# Tuning a nanobody against a ferredoxin:thioredoxin reductase

The starting design is a 115-residue nanobody that sits against a largely helical face of a ferredoxin:thioredoxin reductase from Myxococcota, with all three CDR loops in contact.

Target sequence: MASEVAKAKVRKFVETYAAKGPYGLYPEAPVVESVIDGLAENLEAHGKLYCPCVPIEDALARGRELVCPCTPHHDDIARQGHCDCSLFAAKDFVVLRRPVVKDGGNGGP

Starting nanobody: QVQLQESGGGLVQPGGSLRLSCAASGSIEDFNLIGWYRQPPGKQREWVATIYSGGRTNYADSVKGRFAISRDNAKNTVYLQMNDLKPEDTAVYYCNALSLYTDSWGQGTQVTVSS

Predicted structure:
Amino acid sequence: MASEVAKAKVRKFVETYAAKGPYGLYPEAPVVESVIDGLAENLEAHGKLYCPCVPIEDALARGRELVCPCTPHHDDIARQGHCDCSLFAAKDFVVLRRPVVKDGGNGGP
Amino acid sequence: QVQLQESGGGLVQPGGSLRLSCAASGSIEDFNLIGWYRQPPGKQREWVATIYSGGRTNYADSVKGRFAISRDNAKNTVYLQMNDLKPEDTAVYYCNALSLYTDSWGQGTQVTVSS
Repeated sequence: MASEVAKAKVRKFVETYAAKGPYGLYPEAPVVESVIDGLAENLEAHGKLYCPCVPIEDALARGRELVCPCTPHHDDIARQGHCDCSLFAAKDFVVLRRPVVKDGGNGGP
Repeated sequence: QVQLQESGGGLVQPGGSLRLSCAASGSIEDFNLIGWYRQPPGKQREWVATIYSGGRTNYADSVKGRFAISRDNAKNTVYLQMNDLKPEDTAVYYCNALSLYTDSWGQGTQVTVSS
């Protein structure tokens, strides 16, 4: 379990990185916080921001490619609006959800 | 602590070119992004260009097609090639480098574009 100091450091970096470029954070705060927690755990355990969404052995073997921000994140954001870990997103990205029907119709989940 | 030092500024006529350099005191491969910013006289600092660790670049609309950011990892230096310069490009130019551990700024170099 990562320390609050490590989590705060990772959060500041992630927020600053998003602010200095064409991206923003993924629009679901609990998702972003979960990724930050995993990054902080990997930082403390392994010394770098290894991607928390793959097995650590794979991230260690691929090295820099899977150190956050990972090499594919630019292309992933261009393709789907957000990176695979759902940490960074295009500034206009919105999470697609089933709409609530305004006219009183019964919508499903 | 990585130190950044800009150079290459000067006085140039409209339509001219300059190449700015940002020399780092250590490896630039450790930074997630390195960017150029500028502060025109009496205005707030504004973003100009970014180069990411993988080589991808982005530019402000006002400089797109005229400016090119590049890096030389062996020399720990980032460049801004500025072509077709205009009076509105007059500013102090700063480089910035961001990593998990640091958000470093240089001291700036003056670019003046004057007819």

Residues are numbered sequentially along each chain, not by an antibody scheme. The structures and binding effects described here are all computed, and none has been measured.

In CDR3, L98 and L100 lie along the target helix that carries K9, F13, T16, Y17 and K20, while N96 and D103 make polar contacts with that K20. From CDR1, N32 and L33 meet the same helix. In CDR2, Y52 and R56 reach the target's H74, and N58 rests against its P22. Each step makes one mutation in the running best, beginning with this design.

## Step 1: L100→Y

With tyrosine at CDR3 position 100, the nanobody is far less likely to bind, by the model. The leucine sits among the target's K9, F13, L43 and L49, whereas the variant cannot be placed reliably. A long, rigid ring with a polar tip probably fits this mostly greasy pocket poorly.

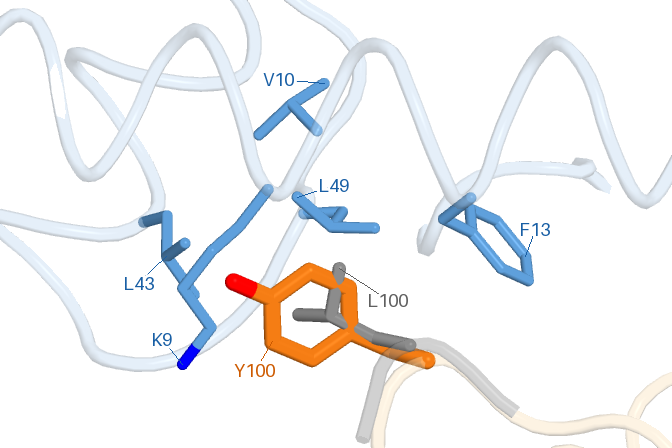
L100→Y, with the old side chain in gray, the new one in orange and the target's K9, V10, F13, L43 and L49 in blue. In every panel, a dashed line is a polar contact in that particular model; the text follows the consensus of the predictions, so the two can differ.

## Step 2: L98→G

The model rates glycine at CDR3 position 98 much less likely to bind. L98 covers the target's F13, T16, Y17 and K20, and without it no dependable binding geometry emerges. Glycine presumably leaves that helical surface bare and may also loosen the loop.

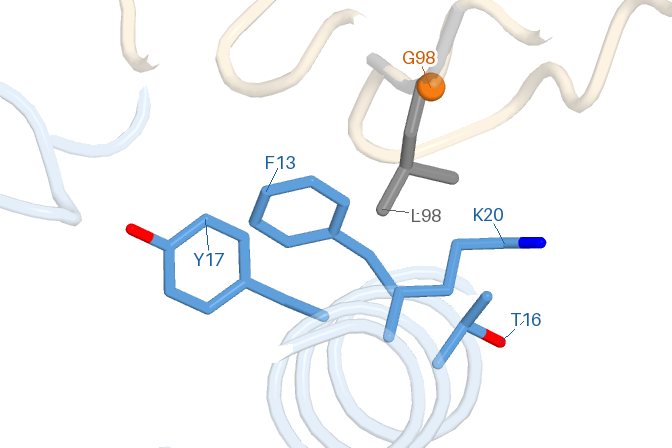
L98→G, laid onto the earlier design's pose, beside the target's F13, T16, Y17 and K20.

## Step 3: S99→I

Isoleucine between the two CDR3 leucines makes binding far less likely in the prediction. The serine only grazes the target's F13, yet the variant has no trustworthy placement. So light a contact explains little, though a bulky, branched side chain might disturb the loop's shape.

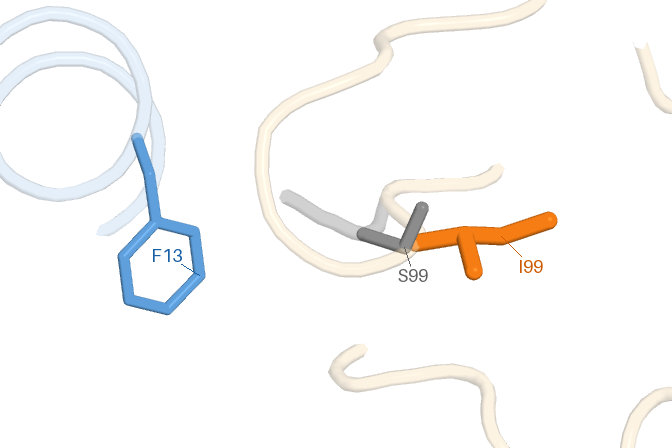
S99→I next to the target's F13.

## Step 4: Y101→E

Glutamate at CDR3 position 101 is more likely to bind, by the model. The tyrosine merely brushes the target's K9, L43 and G47, while glutamate forms a salt bridge with K9. Trading a little-used ring for a complementary charge plausibly accounts for the gain.

Other contacts shift too. The nanobody's N32 gains a hydrogen bond to the backbone of target C68, L33 reaches target P69, and framework W47 meets target P22. Meanwhile N32 leaves target Y17, and L33 and L98 leave target K20. Y101→E is carried forward in the running best.

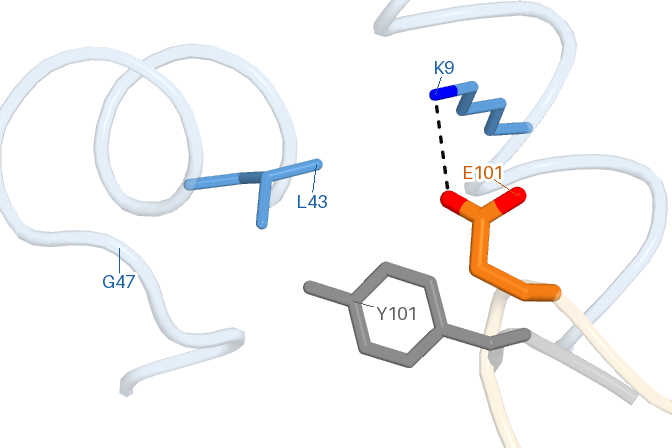
Y101→E with the target's K9, L43 and G47.

## Step 5: L98→Y

A tyrosine at position 98 leaves the design much less likely to bind, the model says. In the running best, leucine lies against the target's F13, T16 and Y17, but with tyrosine the arrangement of the complex is uncertain. Since glycine also fares badly, the site appears to need a particular size and shape.

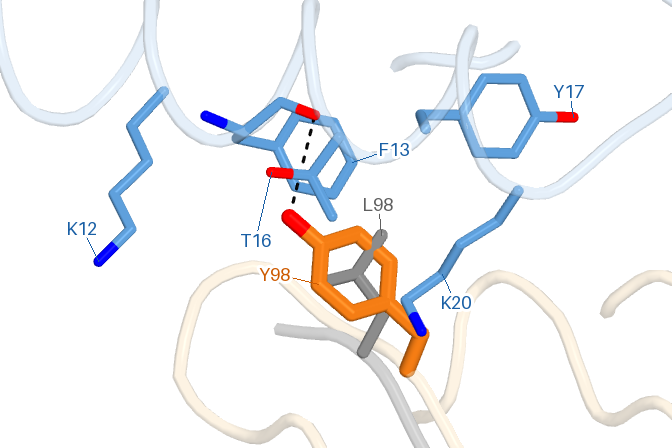
L98→Y beside the target's K12, F13, T16, Y17 and K20.

## Step 6: L98→R

The predicted chance of binding falls steeply with arginine at the same position. It keeps the target's T16 but loses both aromatic partners, F13 and Y17. Nanobody L33 also leaves target P69 and N96 loses its hydrogen bond to target K20, although E101 adds contact with target K9. A positive charge is probably a poor replacement for leucine on a lysine-rich helix.

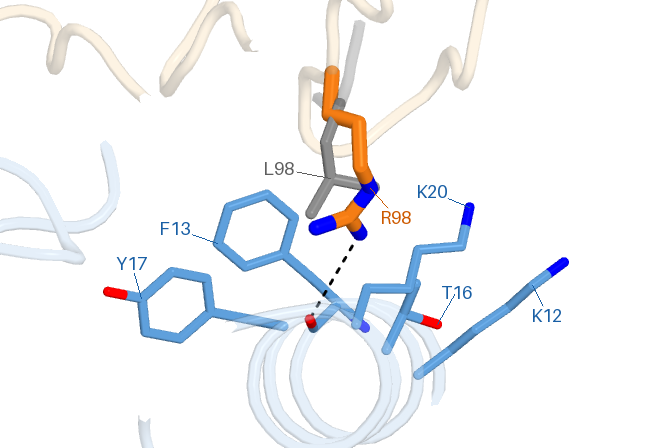
L98→R among the target's K12, F13, T16, Y17 and K20.

## Step 7: N32→I

Putting isoleucine at CDR1 position 32 makes the nanobody far less likely to bind, according to the model. Isoleucine still touches the target's F13 and adds P69, but it cannot make asparagine's hydrogen bond to the C68 backbone. That bond seems to be worth more than extra nonpolar contact.

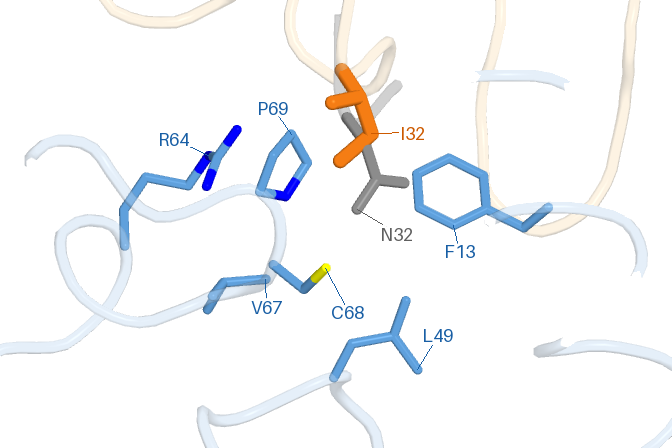
N32→I near the target's F13, C68 and P69.

## Step 8: D103→S

By the model, serine at CDR3 position 103 is less likely to bind. Aspartate's salt bridge with the target's K20 becomes a neutral hydrogen bond. The partner is the same, which suggests that the negative charge itself contributes.

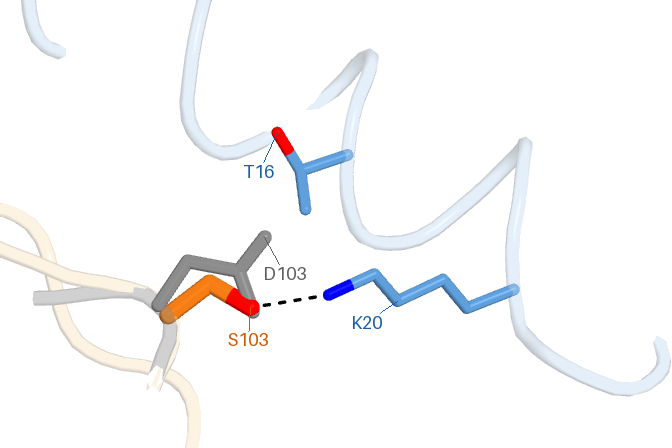
D103→S with the target's T16 and K20.

## Step 9: Y52→R

Binding becomes much less likely in the model when arginine takes CDR2 position 52. In the running best, the tyrosine hydrogen-bonds to the target's Y17 and nestles against Y17, P69, H73 and H74. Arginine hydrogen-bonds to both histidines and still rests on H74, but gives up Y17 and P69. The broad ring apparently ties these parts of the target together as a flexible chain cannot.

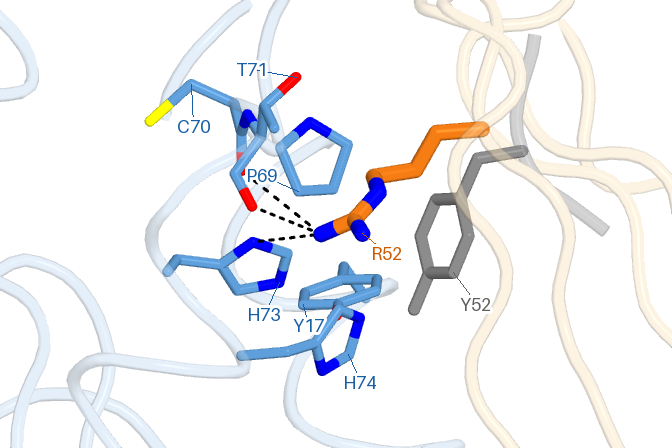
Y52→R among the target's Y17, P69, H73 and H74.

## Step 10: N32→W

Tryptophan at position 32 is predicted to be far less likely to bind. Asparagine fits between the target's F13 and the C68 backbone, while this variant yields no reliable complex. The large ring probably crowds a spot suited to a small amide.

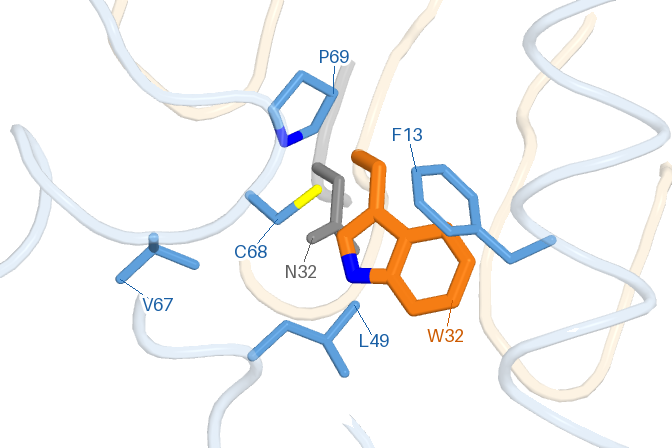
N32→W near the target's F13, V67, C68 and P69.

## Step 11: S99→G

With glycine at position 99, the modelled likelihood of binding is essentially unchanged. Like serine, it only skims the target's F13. Nearby, the nanobody's E101 adds contact with target K9 and L100 loses target F13. Together with the isoleucine result, this suggests that staying small matters more here than having a hydroxyl. The running best keeps S99.

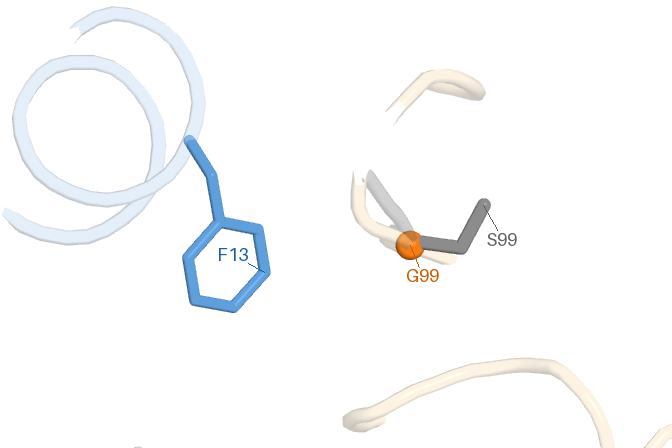
S99→G beside the target's F13.

## Step 12: D103→Q

The model finds glutamine at position 103 far less likely to bind. The salt bridge to the target's K20 gives way to faint contact with T16 and K20, and nanobody L100 slips off target F13. Both neutral replacements fall short of aspartate, and glutamine may fare worse because it lacks even serine's hydrogen bond.

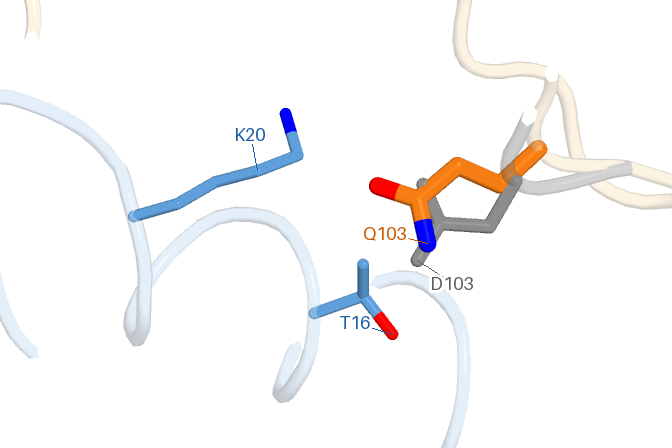
D103→Q with the target's T16 and K20.

## Step 13: N58→Y

Changing CDR2 position 58 to tyrosine makes binding less likely, as modelled. In the running best, asparagine hydrogen-bonds to the target's Y23 and H74. Tyrosine leans on H74 but makes neither bond, and the nanobody's R56 loses its own contact with that histidine. A short polar group seems the better fit.

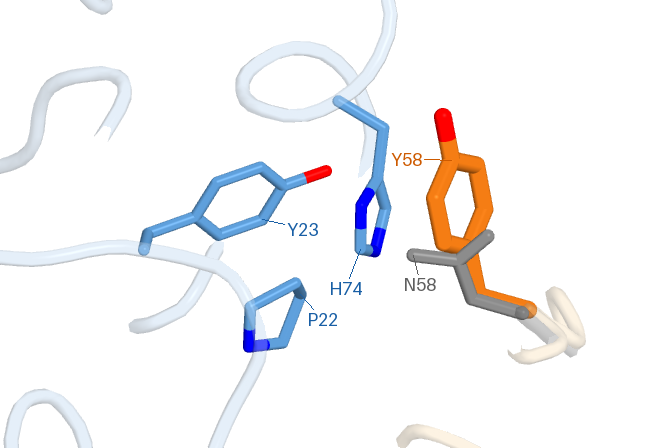
N58→Y near the target's P22, Y23 and H74.

## Step 14: L100→I

The isoleucine variant at position 100 is more likely to bind, by the model. Both isomers touch the same target residues, K9, V10, F13, L43 and L49, so the contacts do not explain the gain. Branching closer to the backbone may suit the pocket or steady the loop. L100→I joins Y101→E in the running best.

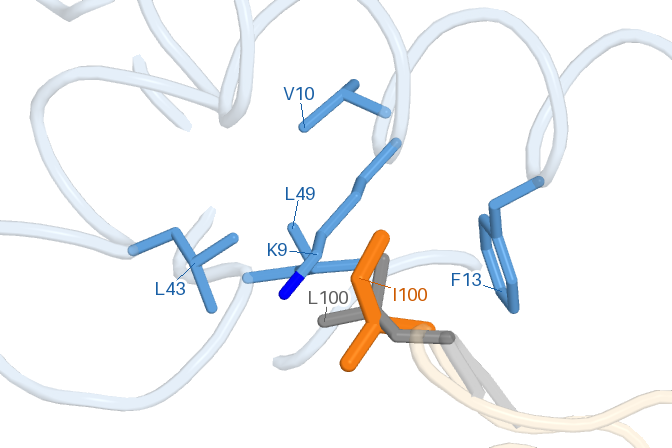
L100→I among the target's K9, V10, F13, L43 and L49.

## Step 15: N58→D

Aspartate at position 58 is about as likely to bind as asparagine in the prediction. It keeps the hydrogen bond to the target's H74 while dropping the one to Y23. Compared with tyrosine, this hints that a compact polar side chain with a bond to H74 is enough. N58 stays.

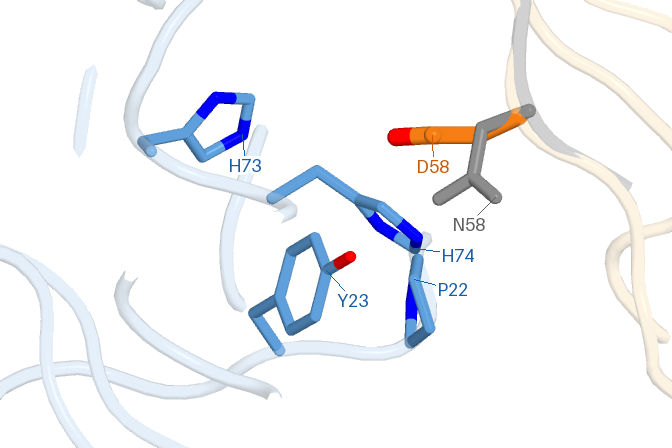
N58→D near the target's P22, Y23, H73 and H74.

## Step 16: R56→K

Lysine at CDR2 position 56 makes no real difference to the computed chance of binding. Arginine rests against the target's H74 and forms a salt bridge with D75, whereas lysine touches T71 and H74 without that bridge. The pairing with D75 therefore looks dispensable. The running best is unchanged.

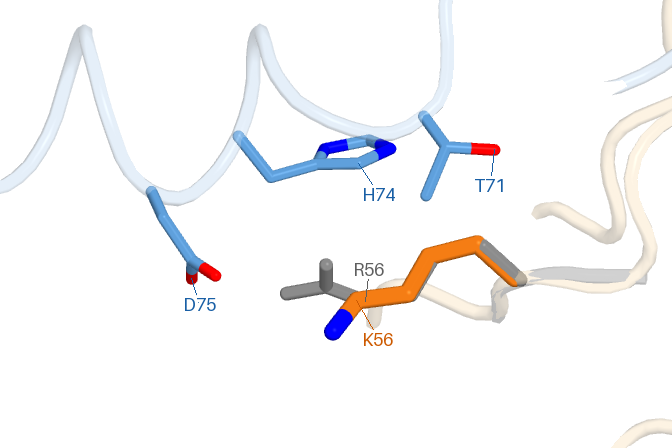
R56→K with the target's T71, H74 and D75.

## Step 17: N32→D

With aspartate at position 32, the design is less likely to bind, by the model. It touches the target's F13 and P69 but loses the bond to the C68 backbone. Nanobody L33 and W47 also leave target P69 and P22, respectively, and Y52 loses its hydrogen bond to target Y17. Aspartate is about asparagine's size but has no side-chain NH₂, so the site probably wants a hydrogen-bond donor as well as a compact shape.

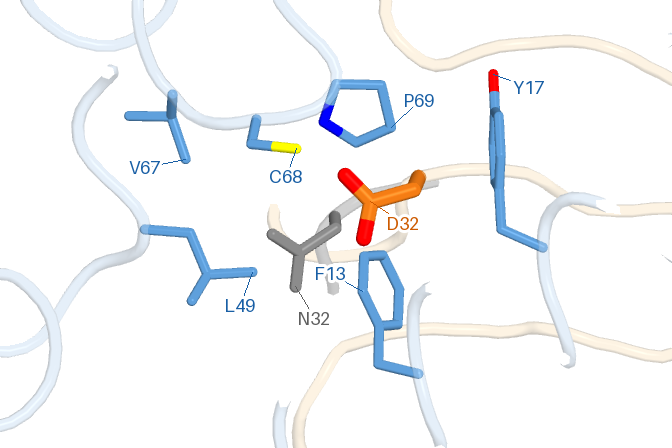
N32→D near the target's F13, Y17, C68 and P69.

## Step 18: R56→D

The model judges aspartate at position 56 more likely to bind. The salt bridge with the target's D75 disappears, and the shorter side chain lies against T71 and H74 and hydrogen-bonds to both. Lysine touches the same pair without those bonds and brings no gain, so the bonds are a plausible source of the improvement. R56→D enters the running best.

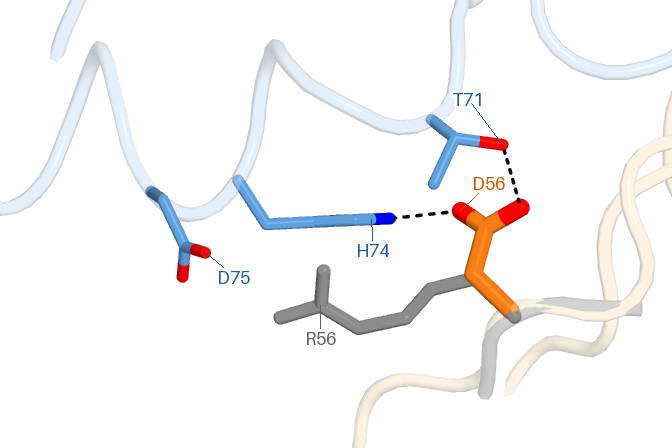
R56→D with the target's T71, H74 and D75.

## The final design

The best design overall is R56→D/L100→I/Y101→E. By the model it is far more likely to bind than the start, and its interface is predicted with confidence.

Final nanobody: QVQLQESGGGLVQPGGSLRLSCAASGSIEDFNLIGWYRQPPGKQREWVATIYSGGDTNYADSVKGRFAISRDNAKNTVYLQMNDLKPEDTAVYYCNALSIETDSWGQGTQVTVSS

In this complex, the nanobody's E29 also forms a salt bridge with target R64, and framework residues Y37 and W105 lie against target K20. No step tests those positions.

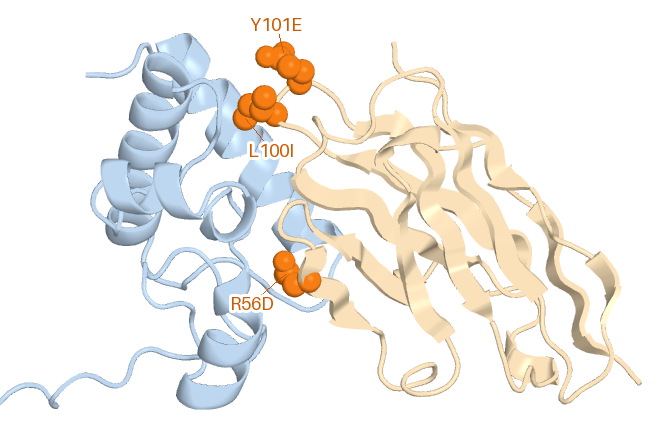
The final complex, with the target in pale blue, the nanobody in pale orange and the side chains that differ from the start as orange spheres.

## What this target wants from a binder

The predictions favor medium-sized aliphatic side chains on the target's nonpolar patch: leucine at binder position 98 against target F13, T16 and Y17, and isoleucine at 100 in the pocket lined by target V10, F13, L43 and L49. Binder position 99, between them, does best when small. On either side, acids at binder positions 101 and 103 pair with the target's K9 and K20.

Across the rest of the site, the predictions favor binder N32 bonding to the target's C68 backbone, and binder Y52 spanning target Y17, P69, H73 and H74. Short polar residues suit the area around target H74, with aspartate at binder position 56 and asparagine or aspartate at 58.

The changes to avoid, by the model, are tyrosine at binder positions 58, 98 or 100, glycine or arginine at 98, bulk at 99, arginine at 52, a neutral residue at 103, and trading the amide at 32 for a nonpolar or acidic group.